Designing a minibinder against a Clostridium DUF1934 protein

A tyrosine on a loop, with a ring to nestle against and a hydroxyl for hydrogen bonding, was the most distinctive residue of the site. It belonged to the target, a DUF1934 domain-containing protein from Clostridium, for which a 66-residue minibinder was designed. All structures and binding effects here were model predictions, and experiments might show something different.

Target sequence: MLKEVLITVKSTQDNDEKNSIEVISVGKFAKMEGLYRVVYEETEISGMEGTTTHFKIYPDEKRMILLRMGSTDARMEFENRKKHVCLYDTPYGVLEIAITTNDLKIDINDDGGKIRIDYEMSVSGQKPIRTILSIDIRPQ

Starting binder: MIRKVKVVDPDGKEWEVEFETDSSIPPESRNVVKKGKYLFVLLSQGGLPRLLAFDTETKEVTELPL

Predicted structure:
Amino acid sequence: MLKEVLITVKSTQDNDEKNSIEVISVGKFAKMEGLYRVVYEETEISGMEGTTTHFKIYPDEKRMILLRMGSTDARMEFENRKKHVCLYDTPYGVLEIAITTNDLKIDINDDGGKIRIDYEMSVSGQKPIRTILSIDIRPQ
Amino acid sequence: MIRKVKVVDPDGKEWEVEFETDSSIPPESRNVVKKGKYLFVLLSQGGLPRLLAFDTETKEVTELPL
């Protein structure tokens, strides 16, 4: 059953509150067997207008998949204390995106809840950027 | 608004790359990857990682979702 929810995403880079943003979106939330799913459209505020964002949240596996679907599709996999590497296939070339999840906290039930992700992202072996991502999902 | 950032490719050549942003925080070029005629520029700006594909022949910039 799809529910309309407010999704608040706060992103802070390099543990620097001056380098942070908070974006509120309206989207859909559904419980499925073994996972929760969130879907919303990105706006100009996030710099990704025209992109549809999906969260696939697996609380029992301490794992989350973030999909950005637009002109190019990006997949980021977060698994507590693990590293995942995906190929990012673009019209301009193929990049290797590595996500190291330092900490992943999932507190989600059938009505929504909160997710916090402390992760590092590197592109084709370059120096990582650290991000603290906080996601709040609330009934509307 | 349009902002410009200087990037240095792996061969040591400097480029000026334009991008759109609503952030008042100046951009910082963190990483540059070269693939053929394209430079991929990973920026840290305004709380978001941003990935730009820059065509060194046409100077066109495309933002890739992350």

That tyrosine, the target's Tyr92, was surrounded by the binder's Tyr38, Phe40, Ala53, Thr62 and Leu64. The binder's strands also covered a largely hydrophobic surface formed by the target's Tyr88, Leu95, Met121, Val123 and Ile129. Each mutant carried replacements in the binder and was compared with the running best, initially the starting design.

Tyr38Val/Ser44Thr left predicted binding about the same and was not kept. Valine still reached the target's Tyr92, suggesting that position 38 did not need a ring. Threonine traded serine's hydrogen bonds to the target's Gln13 and Asn19 for simple contact with Gln13.

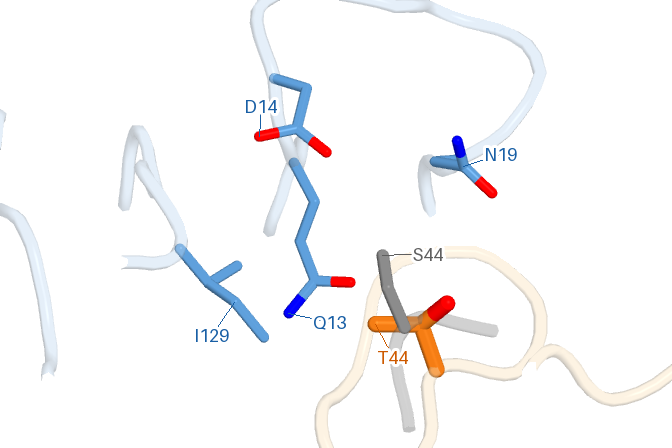
Ser44Thr near the target's Gln13 and Asn19, with the old side chain gray, the new one orange and target residues blue. These views use one predicted model apiece and draw its polar contacts as dashes; the text follows the consensus of the predictions, so the two can differ.

Asn31Val also made little difference to predicted binding and was dropped. Asparagine had rested against the target's Gln126 and hydrogen-bonded to the backbone of its Lys127. Valine only grazed Gln126, so that bond appeared dispensable.

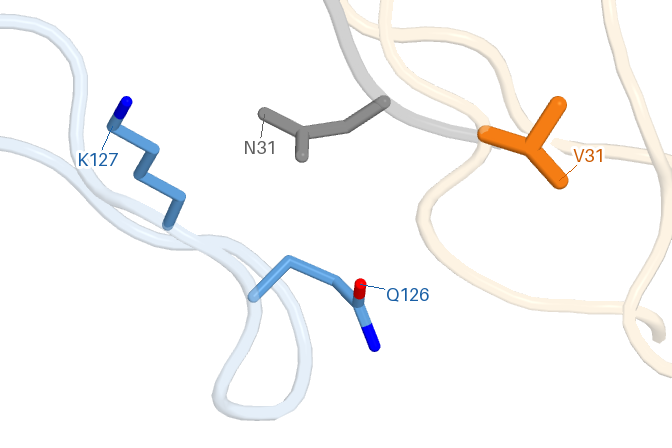
Asn31Val beside the target's Gln126 and Lys127.

With Ile25Phe/Leu48Met, predicted binding was essentially unchanged, and the starting design stayed. Position 25 went from brushing the target's Lys18 to having no lasting contact. Methionine, hydrophobic and long like leucine, still lay against the target's Ile21 and Ser46, although a backbone hydrogen bond to its Gln13 disappeared.

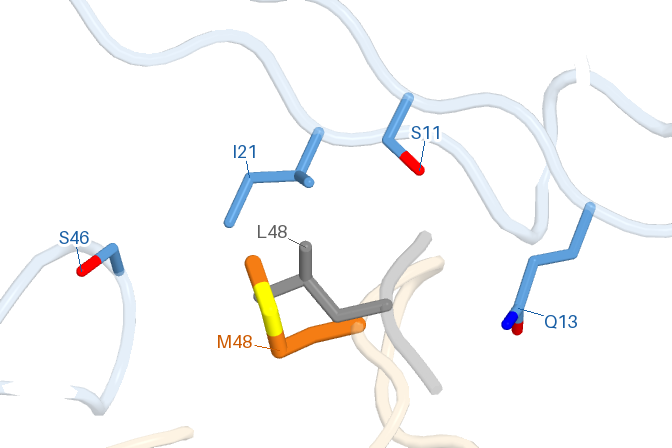
Leu48Met with the target's Gln13, Ile21 and Ser46.

Glu60Lys gave stronger predicted binding and became the running best. Neither side chain had a persistent contact with the target, so the contacts did not explain the gain. The charge reversal might have acted at long range or within the binder.

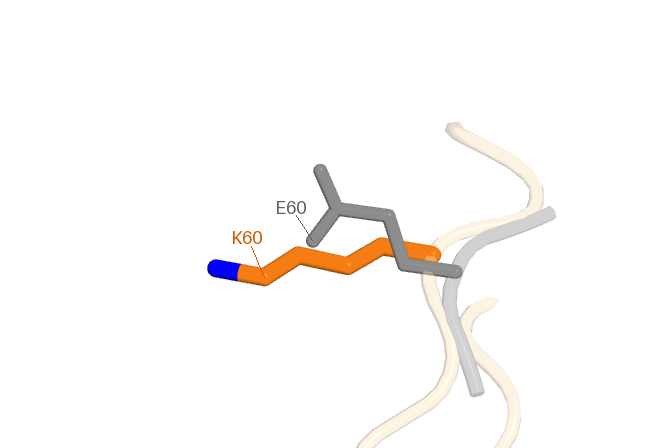
Glu60Lys, with no target residue close enough to be drawn.

Predicted binding was weaker for Arg30Phe/Leu51Ala/Pro65Ser, which was discarded. Phenylalanine could not maintain arginine's salt bridge to the target's Asp14 and scarcely reached its Ile129. Alanine lost leucine's contacts with the target's Tyr88 and Leu95. The binder shifted, and serine bonded to the backbone of the target's Arg75, whereas proline had met its Thr72 and Tyr88. Any of these changes could have contributed.

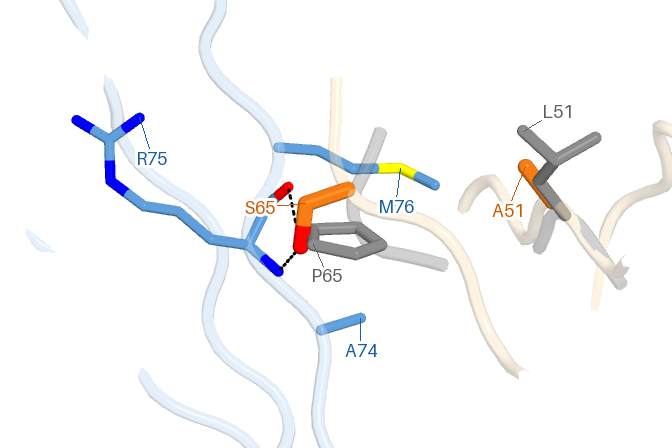
Pro65Ser and Leu51Ala near the target's Ala74, Arg75 and Met76, with the old binder laid onto the new pose.

Asp22Glu/Leu48Val/Leu64Glu made predicted binding much weaker and was rejected. Glutamate 22 kept a negative charge, only skimming the target's Glu44, and in a shifted pose valine met the target's Met48 instead of its Ser46. Glutamate 64 abandoned leucine's contacts with the target's Thr90 and Tyr92, and the binder's Ala53 and Thr62 also lost their hold on that tyrosine. A charge beside the ring was a plausible cause, though it was not isolated.

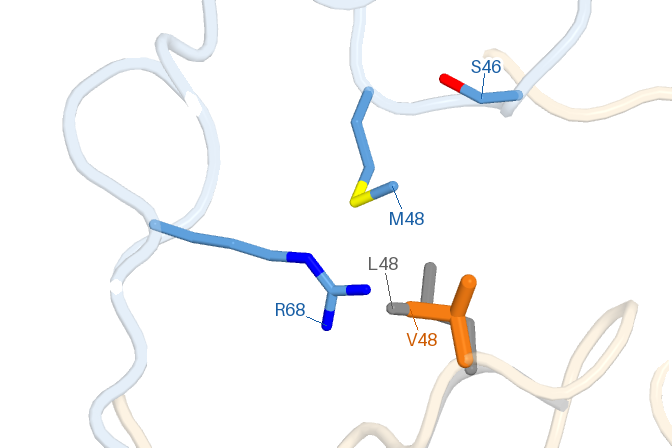
Leu48Val near the target's Ser46 and Met48, with the old binder laid onto the new pose.

For Arg30Val/Leu51Tyr, predicted binding was far weaker, and the running best stood. Valine lost both the salt bridge to the target's Asp14 and the contact with its Ile129. Tyrosine lay against the target's Met121 and Val123 instead of Tyr88 and Leu95, perhaps because its ring did not fit leucine's space.

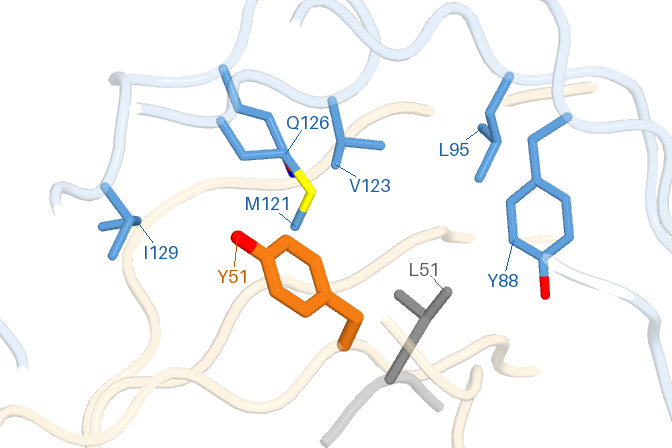
Leu51Tyr among the target's Tyr88, Leu95, Met121 and Val123.

Tyr38Gln/Ala53Lys/Leu66Tyr led to much weaker predicted binding and was set aside. The binder could not be placed reliably, leaving only the old contacts to reason from. Positions 38 and 53 had flanked the target's Tyr92, while Leu66 had touched its Met121 and made a backbone hydrogen bond to its Arg68. Polar groups beside the tyrosine, or extra bulk at the binder's tail, might have spoiled the fit.

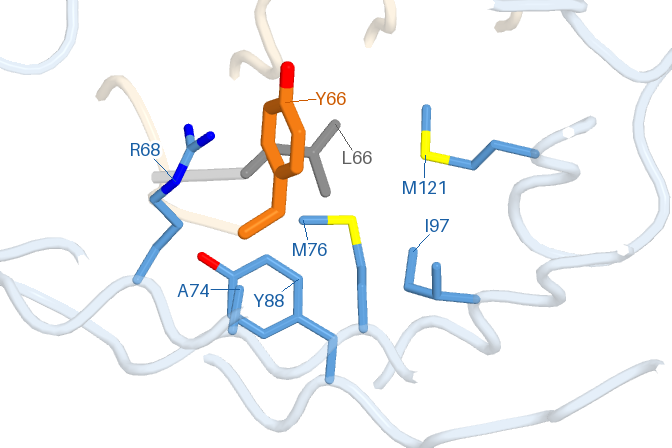
Leu66Tyr near the target's Arg68, Tyr88 and Met121, with the mutant laid onto the earlier design's pose.

Lys35Tyr/Gly47Ser/Leu51Trp was likewise predicted to bind far more weakly and was dropped, with no trustworthy pose to inspect. Lysine had hydrogen-bonded to the backbone of the target's Val94, and glycine had skimmed its Ser11, Gln13 and Asn19. Tryptophan might have crowded the target's Tyr88 and Leu95, where leucine had sat, but the other replacements could not be excluded as causes.

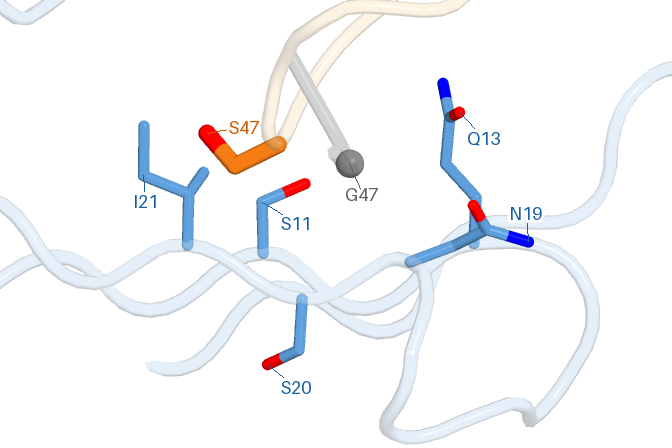
Gly47Ser near the target's Ser11, Gln13 and Asn19, with the mutant laid onto the earlier design's pose.

Pro65Leu barely altered predicted binding and was not retained. Leucine preserved the backbone hydrogen bond to the target's Tyr88, added one to its Thr72, and reached its Met48, Thr51 and Gly70. Elsewhere, the binder's Arg30 lost its contacts with the target's Asp14 and Ile129, so gains and losses may have cancelled.

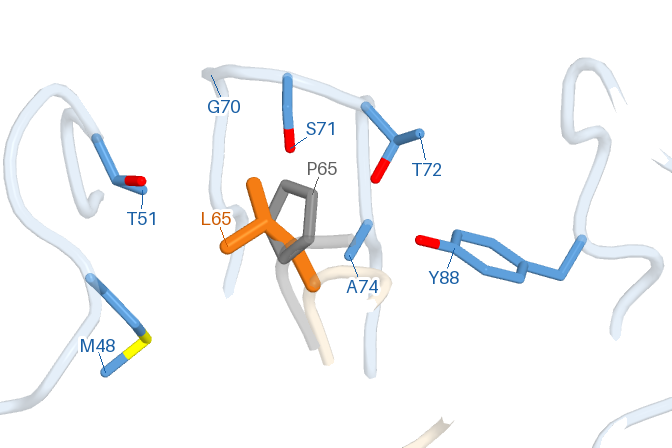
Pro65Leu among the target's Met48, Thr51, Gly70, Thr72 and Tyr88.

No real change in predicted binding followed Val32Asn, which was left behind. Both side chains only brushed the target's Gln126, so polarity probably mattered little at this strand position.

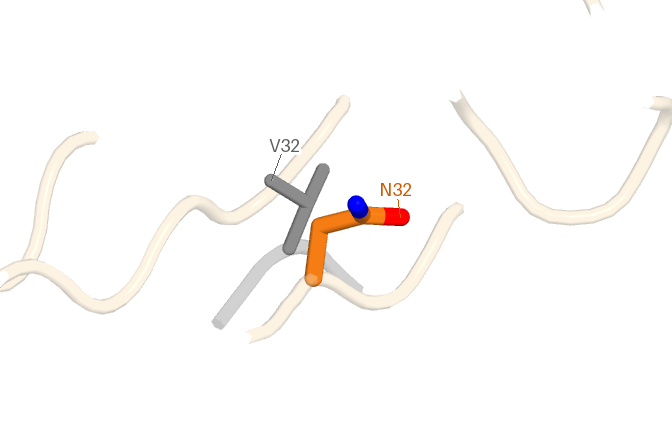
Val32Asn, with no target residue near enough to show.

Asp22Thr/Arg50Phe weakened predicted binding and was not adopted. Threonine removed a like charge near the target's Glu44 and hydrogen-bonded to its backbone, which looked favorable. Phenylalanine, like arginine, hardly met the target, and the binder's Lys35 lost its bond to the target's Val94. These contacts did not clearly account for the loss.

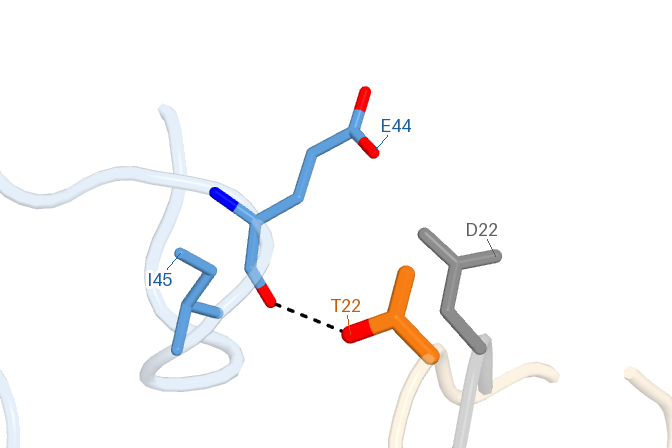
Asp22Thr beside the target's Glu44 and Ile45.

Predicted binding grew stronger with Asp22Ala/Ala53Val/Glu63Gln, and this mutant became the running best. Alanine rested against the target's Glu44 without aspartate's repulsion, and valine offered more hydrophobic surface to its Tyr92. Glutamine hydrogen-bonded to the backbone of the target's Gly47, which glutamate had only grazed. The gain belonged to the set, and since threonine had also removed the charge at position 22, that alone did not guarantee improvement.

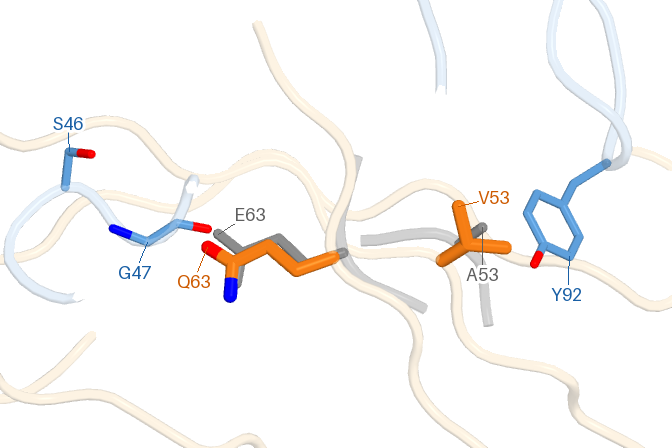
Glu63Gln and Ala53Val with the target's Ser46, Gly47 and Tyr92.

Tyr38Ile/Phe40Leu was rejected, its predicted binding much weaker. Isoleucine still touched the target's Tyr92, but leucine kept only Leu95 among phenylalanine's partners, losing Tyr92 and Gly93. The binder's Thr62 and Leu64 no longer leaned on the tyrosine either. Because valine had been tolerated at position 38, loss of the Phe40 ring was the likelier cause, though it was never tested alone.

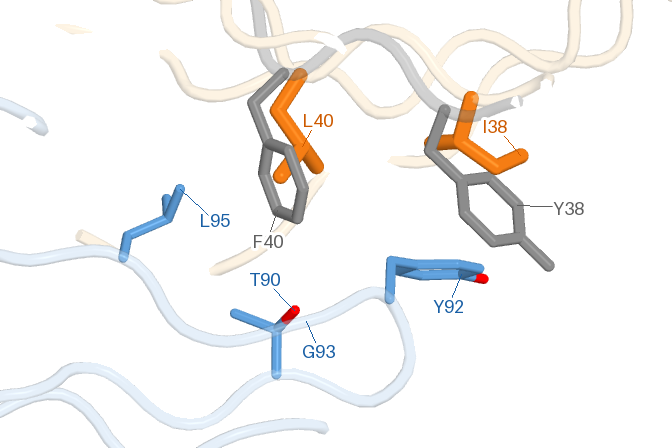
Phe40Leu and Tyr38Ile around the target's Tyr92, Gly93 and Leu95.

Ser29Ala had no appreciable effect on predicted binding and was not carried forward. Neither residue held a contact with the target. Nearby, the binder's Asn31 gained backbone partners in the target's Val123 and Lys127, while the binder's Val33 lost contacts, with no evident net benefit.

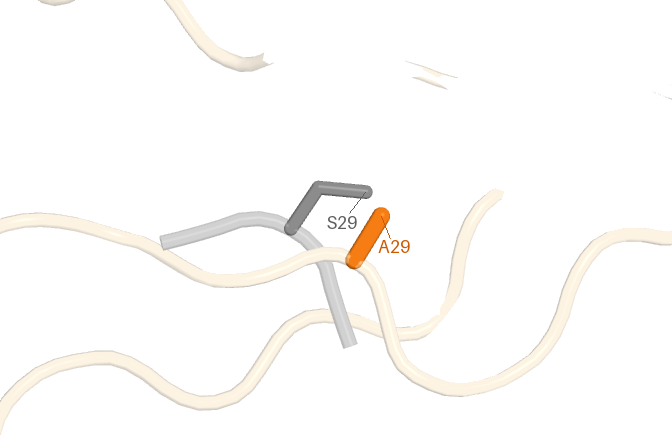
Ser29Ala, with no target residue within drawing distance.

Asn31Leu/Pro49Leu strengthened predicted binding and took over as the running best. Leucine 31 kept the contact with the target's Gln126 and extended to its hydrophobic Val123, which valine at this position had not reached. Leucine 49 settled against the target's Gln13, which proline had only brushed, and the binder's Gly47 gained a backbone hydrogen bond to that glutamine as its Ser44 lost a bond there. Longer nonpolar side chains probably filled the interface better, but their shares could not be separated.

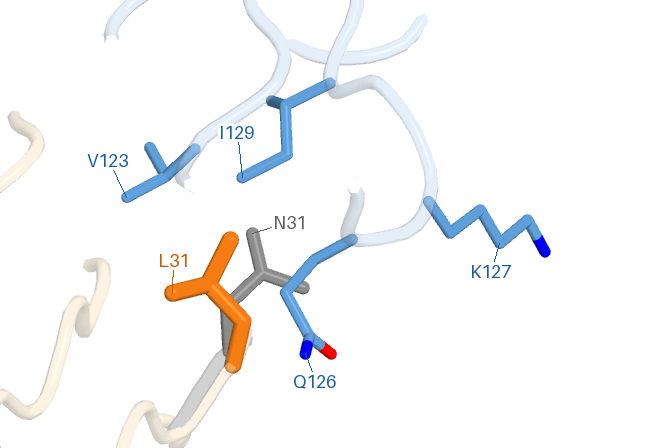
Asn31Leu beside the target's Val123, Gln126 and Lys127.

Arg30Phe/Pro65Leu produced far weaker predicted binding and was discarded. Phenylalanine retained contact with the target's Ile129 but gave up the salt bridge to its Asp14. Leucine again spread over the target's Met48, Thr51 and Gly70, while the binder's Leu31 lost the target's Val123. Pro65Leu had been neutral alone, which pointed to Arg30Phe, but that comparison came from an earlier design, where the salt bridge had vanished without a net penalty.

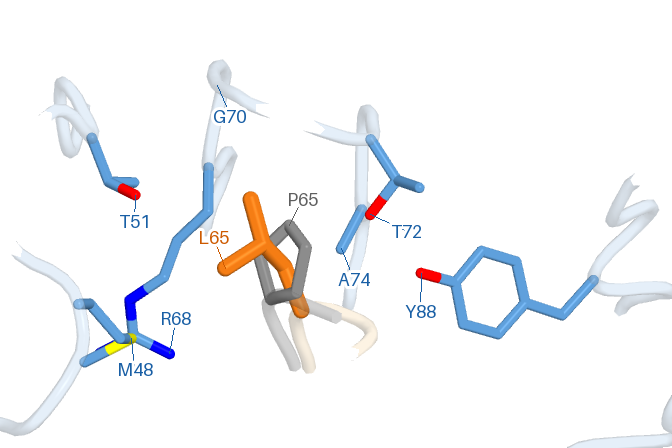
Pro65Leu with the target's Met48, Thr51, Arg68, Gly70, Thr72 and Tyr88.

The best design overall carried Asp22Ala/Asn31Leu/Pro49Leu/Ala53Val/Glu60Lys/Glu63Gln. Its interface was modelled with confidence, and its predicted binding was far stronger than that of the starting binder.

Final binder: MIRKVKVVDPDGKEWEVEFETASSIPPESRLVVKKGKYLFVLLSQGGLLRLLVFDTETKKVTQLPL

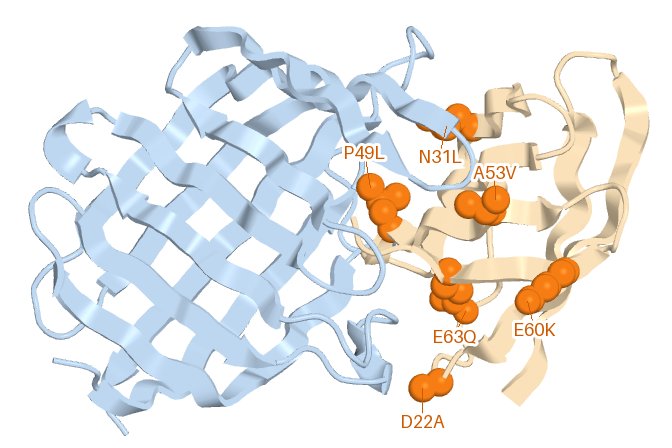
The whole final complex, with the target pale blue, the binder pale orange and side chains that differ from the start as orange spheres.

For this target, the predictions favored an uncharged, mostly hydrophobic enclosure of its Tyr92: an aromatic ring at binder position 40, valine at 53, leucine at 64 and a hydrogen-bonding threonine at 62, with some latitude at 38. They favored leucine at binder positions 31, 49, 51 and 66, facing the target's Val123, Gln13, Tyr88 and Met121 respectively, and leucine or methionine at 48. At the edges, they favored the binder's Arg30 opposite the target's Asp14 and Ile129, Lys35 by the backbone of its Val94, and alanine, lysine and glutamine in place of the acids at binder positions 22, 60 and 63.

Predicted binding was weaker in every mutant that replaced the binder's Arg30 or Phe40, made its Leu51 tiny or aromatic, or put a charge at position 53 or 64. These were the changes to avoid, with the caution that each had come alongside other replacements.